A tryptophan on one of the target's strands marks this binding site, with phenylalanines and acidic residues nearby. The target is a DUF6881 domain-containing protein from Chitinophaga, possibly one domain of it, and the binder is a 117-residue nanobody.

Target sequence: MEYLKISWLHRFEDQPIFLYSEIDNQRFENRKIEIYEDGSFGIANCNFHFGGTALSDLVMPEIADISGDKQFFPELITQAEFELIWNQYYYFLS

Starting nanobody: QVQLVESGGGLVQAGGSLRLSCAASGIRLITYSTAWYRQDPGKQRALVARIKIDGGTEYDDSVKGRFTISRDNAKNTVHLQMNSLKPEDTAVYYCNAELIPRGLDYWGQGTQVTVSS

Modelled complex:
């Protein structure tokens, strides 16, 4: 598994500002978190989705390709960092 | 429901011009990377031109200086101005809108461009 954080610099009210993805060896999403500037959020896994977020059925590009748009600031994060954020939002719904 | 609808294709003589248009509904194109792709029979779709979310553009080398991509945010449309057309430009042209970090990828049905010698 690879863990990706994308910071998206924009002024759109209808788009997330942080996106977190858990990506498998074939670069498909296993879990996803989207965070909006107003504090609203979406999450998804294979069995569950909330807040308008859904897992992509597309291959996640490499970090260099994502950085091709200057509004995107991708970075690799640790599993521990991803789990902390996932558990924060998942437990908020329970 | 998201729809991309292309228009402006047709038959034109070599050296002529066409302007392709793609109208979007269900999304605001300003938040997407939008592109024109072409497809030749029996081949995969190939990138012709892209306008990124930040407004930067990319072109296939074969069309640089002849084609111009632009986006009209007020009309929610993307355009491809095709000048100095050659018979080699003959293909079906597709409008695409993508937002990679969200895994969103939308396609139109395509418009035929035919350039006669």
């Amino acid at each position: 598994m690879e863990y990706l954080k994308i910071s998206w610099l924009h002024r759109f009210e209808d788009q997330p500002i942080f996106l977190y993805s858990e990506i498998d060896n074939q670069r498909f999403e296993n879990r996803k978190i989207e965070i909006y500037e107003d504090g609203s959020f979406g999450i998804a896994n294979c069995n569950f989705h909330f807040g308008g977020t859904a897992l992509s059925d597309l291959v996640m590009p490499e970090i260099a390709d994502i950085s091709g748009d200057k509004q995107f600031f991708p970075e690799l994060i640790t599993q521990a960092e991803f789990e902390l954020i996932w558990n924060q939002y998942y437990y908020f719904l329970s | 429901q998201v729809q991309l609808v292309e228009s402006g294709g047709g038959l034109v003589q070599a050296g002529g011009s066409l302007r392709l248009s793609c109208a979007a509904s269900g999304i605001r194109l300003i938040t997407y990377s939008t592109a024109w792709y072409r497809q030749d029979p029996g081949k995969q779709r190939a990138l012709v031109a892209r306008i990124k979310i930040d407004g930067g553009t990319e072109y296939d080398d074969s069309v640089k200086g002849r084609f111009t991509i632009s986006r009209d945010n007020a009309k929610n449309t993307v355009h491809l101005q095709m000048n100095s057309l050659k018979p080699e430009d003959t293909a079906v042209y597709y409008c695409n809108a993508e937002l990679i970090p969200r895994g969103l990828d939308y396609w139109g049905q395509g418009t035929q461009v035919t350039v006669s010698s």

Nothing here is measured experimentally: every structure and every effect on binding is a computational prediction. Numbering runs sequentially along each chain, without an antibody scheme.

The tryptophan is the target's W8, and the nanobody approaches it and its neighbors with all three binding loops, CDR1, CDR2 and CDR3. Substitutions are always in the binder. Each variant is built on and compared with the template, the best design so far, which is initially the starting nanobody.

We begin in CDR3 with R102N. The arginine forms a salt bridge with the target's E34, hydrogen-bonds to Q15 and Y36, and rests against P16. What R102N produces is far weaker predicted binding. No reliable pose emerges, but a short, neutral asparagine presumably cannot reach the same partners or balance the charge of E34.

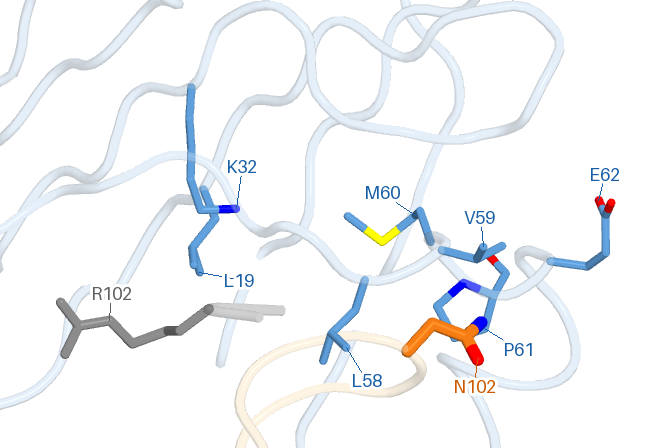
R102N laid onto the template's pose near the target's L19, K32 and L58, with the old side chain gray, the new one orange and target residues blue. In every panel, a dashed line is a polar contact in that particular model; only those that persist from model to model count as bonds in the text.

R102K/G103F changes the same arginine along with a glycine that grazes the target's S56 and L58. Scoring the pair suggests much poorer binding. The variant has no dependable pose. Lysine keeps the charge but lacks arginine's broad hydrogen-bonding head, and phenylalanine adds considerable bulk, so either could be responsible.

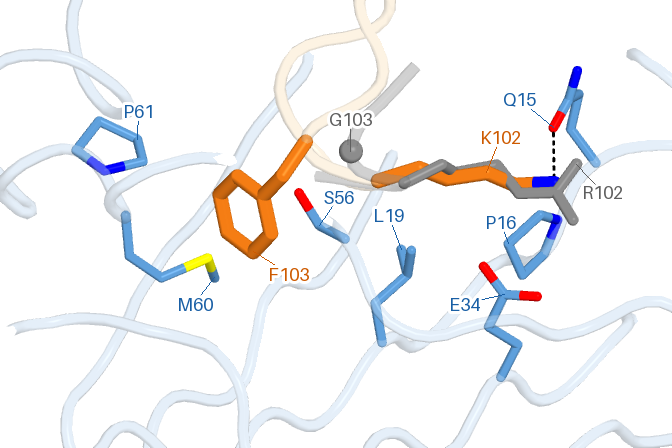
R102K/G103F with the target's Q15, E34, S56 and M60.

G103Q changes only that glycine beside the target's S56 and L58. The predicted binding verdict: worsened. Glutamine lies against E29, S56 and M60 and hydrogen-bonds to the L58 backbone, while binder R102 gains L19. However, the binder loses hydrogen bonds from D54 to K70 and from P101 to K32, along with D105's packing on L58. Making room for a side chain here seems to disturb contacts elsewhere.

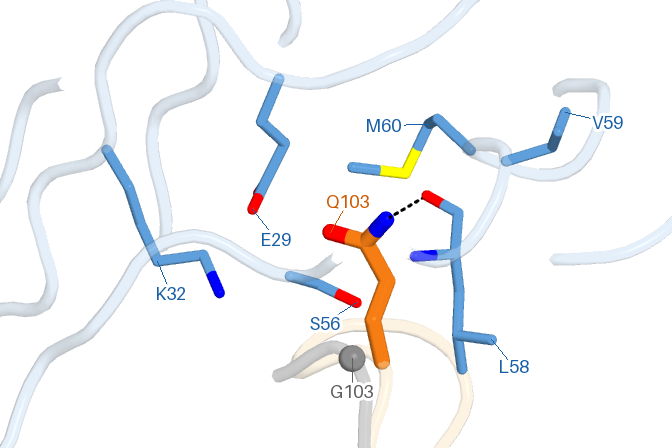
G103Q with the target's E29, S56, L58 and M60.

In CDR2, D54P replaces an aspartate that hydrogen-bonds to the backbone of the target's K70 and sits near the like-charged D69. The modelled result is far weaker binding, with no convincing pose. Proline removes the charge conflict, but it also lacks a backbone NH and restricts the chain, which may distort this turn.

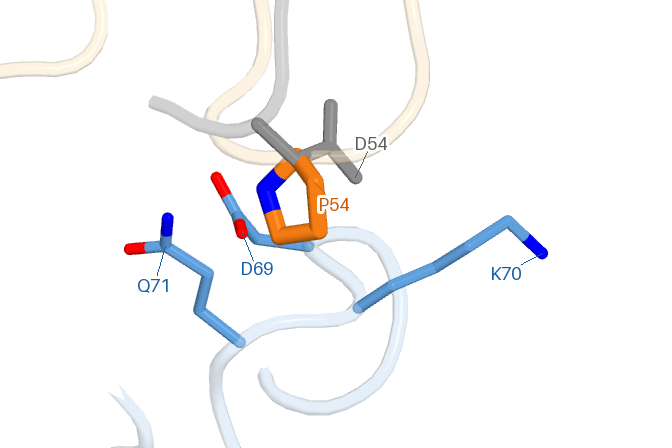
D54P laid onto the template's pose beside the target's D69, K70 and Q71.

I100P alters a CDR3 isoleucine that leans on the target's P61. Scoring I100P suggests better binding. Proline keeps that contact, and binder R102 now also packs against L19. Together with the neighboring P101, it plausibly stiffens the loop in a shape that suits the target. I100P is carried forward into the template.

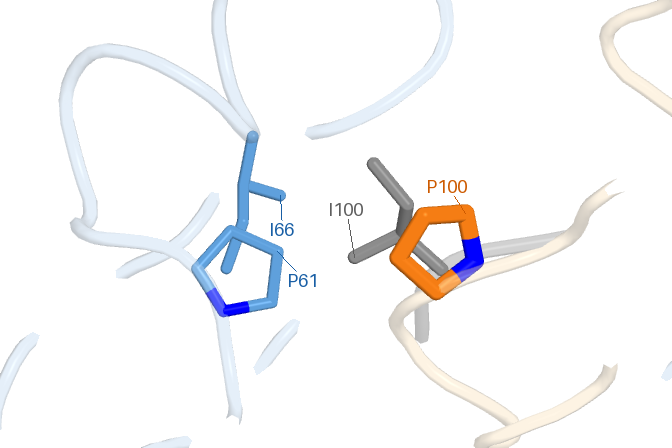
I100P with the target's P61 and I66.

T34V changes a CDR1 threonine that has no lasting contact with the target. The computed verdict on binding: steady. Valine is similar in size and makes no lasting contact either, so the hydroxyl appears unimportant for binding. The template keeps threonine.

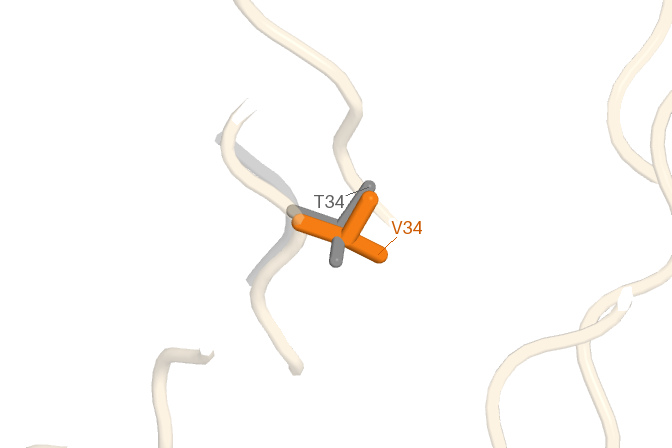
T34V, with no target residue close enough to be drawn.

I53Y/P101F puts aromatic rings in CDR2 and CDR3. In the template, I53 packs against the target's F12, Q71 and F72 and its backbone hydrogen-bonds to D69, while P101 sits on I6 and F72. What the pair produces is much weaker predicted binding.

The nanobody shifts. Y53 moves over to the target's P61, E62 and D65, and F101 adds M60, I66 and a backbone hydrogen bond to K32. Binder L99 and P100 also gain contacts, but CDR1 loses its hold on F12 and D14. One or both rings are probably too large for the original fit.

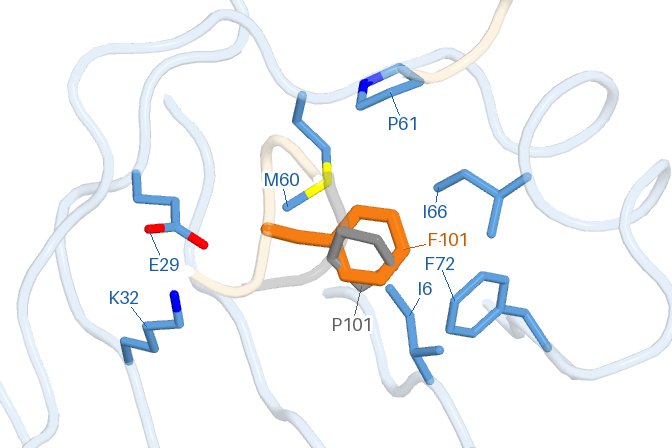
The P101F substitution with the target's I6, M60, I66 and F72.

L99G removes the CDR3 side chain that lies against the target's W8. Scoring L99G suggests far poorer binding. No trustworthy pose is found. Glycine may leave a gap beside the tryptophan, loosen the loop, or both.

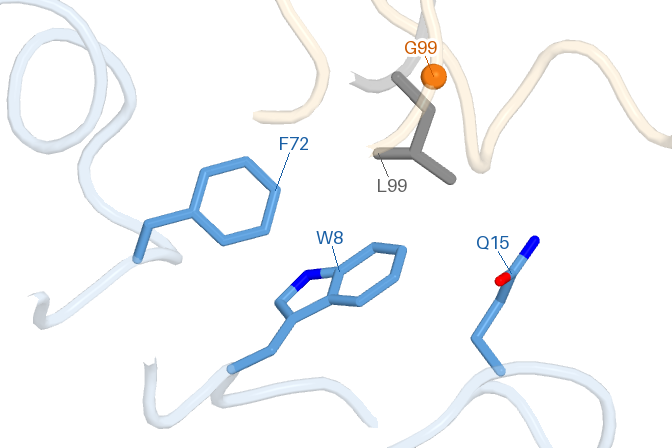
L99G laid onto the template's pose near the target's W8, Q15 and F72.

L99G/P101M combines that removal beside the target's W8 with a change to the proline on I6 and F72. The predicted verdict: greatly worsened, again without a settled pose. Since L99G alone is enough to do this, we learn only that methionine does not rescue it.

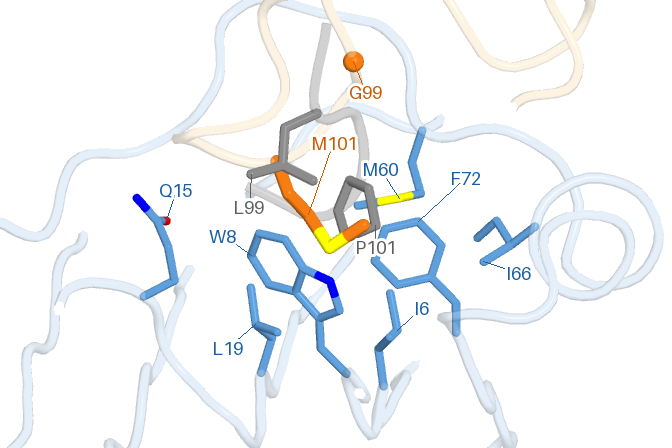
L99G/P101M with the target's I6, W8, L19 and F72.

D54S/D105E changes two aspartates. In the current template, D54 packs and hydrogen-bonds along the target's D69 and K70, while D105 just brushes L58. What this variant produces is essentially unaltered predicted binding. S54 only skims D69 and Q71, E105 still brushes L58, and the backbone of binder G103 gains a hydrogen bond to S56. Relief from repulsion with D69 may offset the lost contacts, though the two substitutions cannot be separated. Neither is kept.

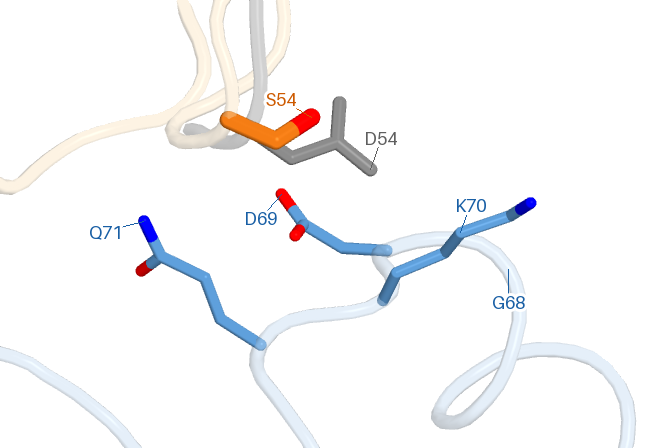
The D54S substitution with the target's G68, D69, K70 and Q71.

I53T puts a smaller, polar residue in place of the isoleucine nestled against the target's F12, Q71 and F72. Scoring I53T suggests poorer binding. Threonine retains the backbone hydrogen bond to D69 and adds side-chain bonds to D69 and Q71, but the packing disappears. Nonpolar contact seems to be worth more here than extra hydrogen bonds.

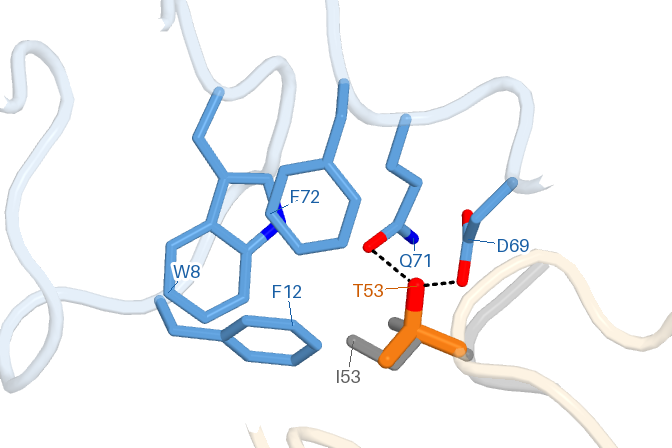
I53T with the target's F12, D69, Q71 and F72.

R28V removes a CDR1 arginine that lies on the target's D14 and forms a salt bridge with it. The modelled binding verdict: about the same. Valine makes no sustained contact, so the bridge apparently adds little, as is common for charge pairs exposed to water. R28 stays in the template.

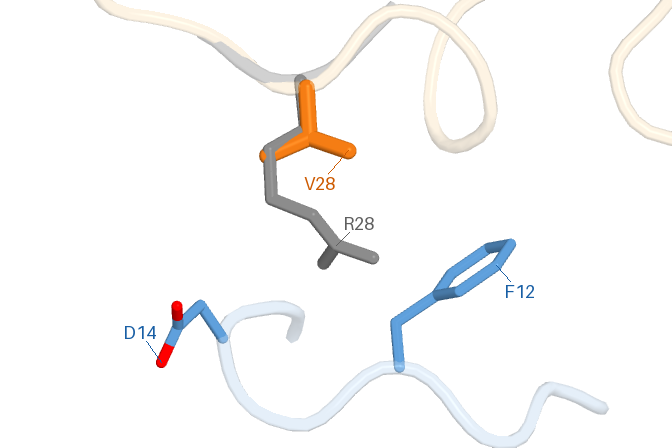
R28V with the target's F12 and D14.

L104W enlarges a CDR3 leucine that makes only glancing contact with the target's L58. What L104W produces is far weaker expected binding. Without a credible pose, contacts cannot explain the result. The large ring may crowd the target or reshape the loop.

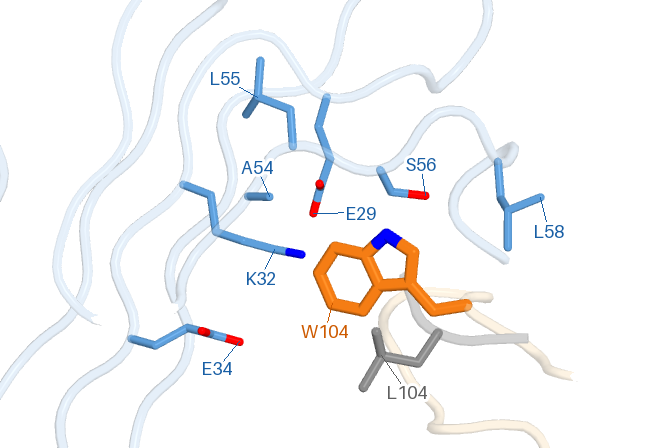
L104W laid onto the template's pose near the target's K32, S56 and L58.

I53H returns to the isoleucine that packs on the target's F12, Q71 and F72 and bonds to D69. Scoring I53H suggests much poorer binding. The pose shifts and histidine keeps only Q71. Binder T31 loses Q15, although L99 picks up F72. A flat, polar ring seems a poor match for the space isoleucine fills.

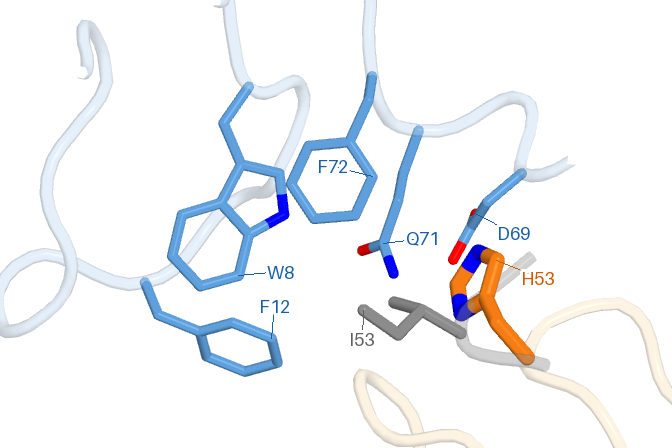
I53H with the target's F12, D69, Q71 and F72.

L99N/D105S replaces the leucine on the target's W8 and the aspartate that brushes L58. The predicted verdict: improved. N99 touches W8 and F72 only lightly, S105 still brushes L58, and binder R102 now packs on W8. Meanwhile, T31 loses its hydrogen bond to Q15 and I53 loses F12.

Asparagine may leave room for the arginine while supporting the loop better than glycine does, and serine removes a negative charge facing an acidic target. Neither is tested alone, so the credit belongs to the pair. Both join I100P in the template.

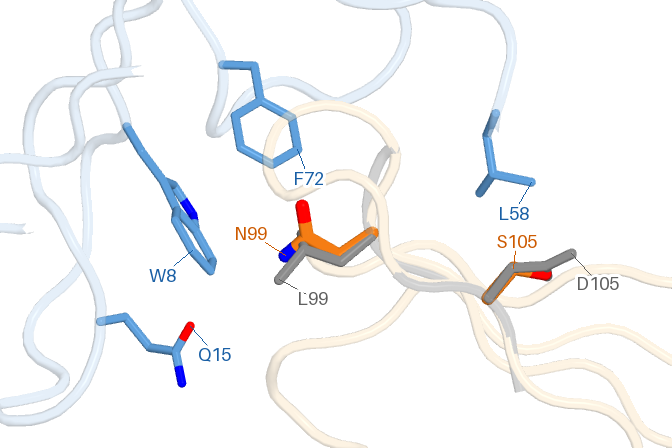
L99N/D105S with the target's W8, Q15, L58 and F72.

N99E changes the new asparagine, with its light touch on the target's W8 and F72. What N99E produces is far weaker predicted binding, and no clear pose. Glutamate would probably bury a negative charge among aromatic rings, not far from the target's E34.

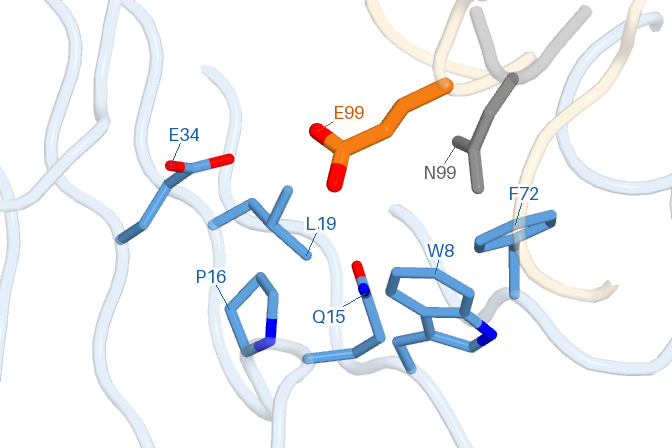
N99E with the target's W8, Q15, E34 and F72.

I53P replaces the isoleucine that now rests on the target's Q71 and F72 and hydrogen-bonds to D69 through its backbone. Scoring I53P suggests much poorer binding. No reliable pose results. Proline cannot donate a backbone hydrogen bond, and it may both bend CDR2 and fill the space less well.

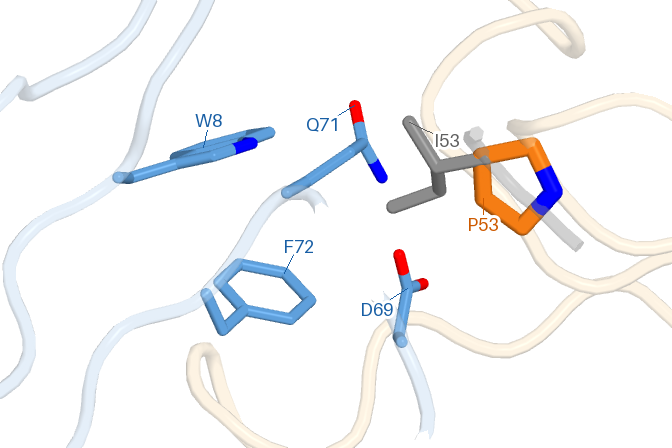
I53P with the target's W8, D69, Q71 and F72.

The best design overall is therefore L99N/I100P/D105S, with all its changes in CDR3. Its interface is modelled with confidence, and it is predicted to bind far better than the starting nanobody.

Final nanobody: QVQLVESGGGLVQAGGSLRLSCAASGIRLITYSTAWYRQDPGKQRALVARIKIDGGTEYDDSVKGRFTISRDNAKNTVHLQMNSLKPEDTAVYYCNAENPPRGLSYWGQGTQVTVSS

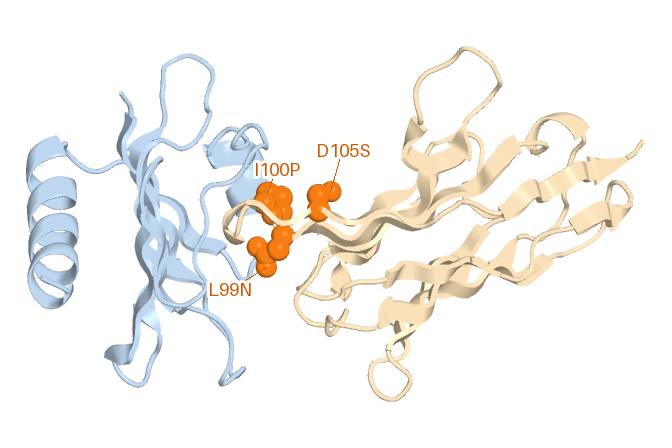
The final complex, with the target pale blue, the binder pale orange and the side chains that differ from the start as orange spheres.

For this target, the predictions favor an interface built around binder positions 102 and 53. At 102 they favor arginine, which pairs with the target's E34, hydrogen-bonds to Q15 and Y36, and lies against W8, P16 and L19. At 53 they favor a branched, nonpolar side chain against Q71 and F72, with a backbone free to bond to D69. Binder prolines at 100 and 101 suit the nonpolar surface of P61, I6 and F72, and a neutral, medium-sized residue suits 99, with asparagine preferred in combination with S105. The binder's I30 and T31 cover F12 and K52 bonds to the G68 backbone, though these positions are untested, while 28 and 34 tolerate valine.

The predictions argue against proline at binder positions 53 and 54, polar or aromatic replacements at 53, glycine or glutamate at 99, a short neutral residue at 102, and added bulk at 103 or 104. They favor a compact CDR3 that leaves the rest of the nanobody seated, even over variants that offer new contacts.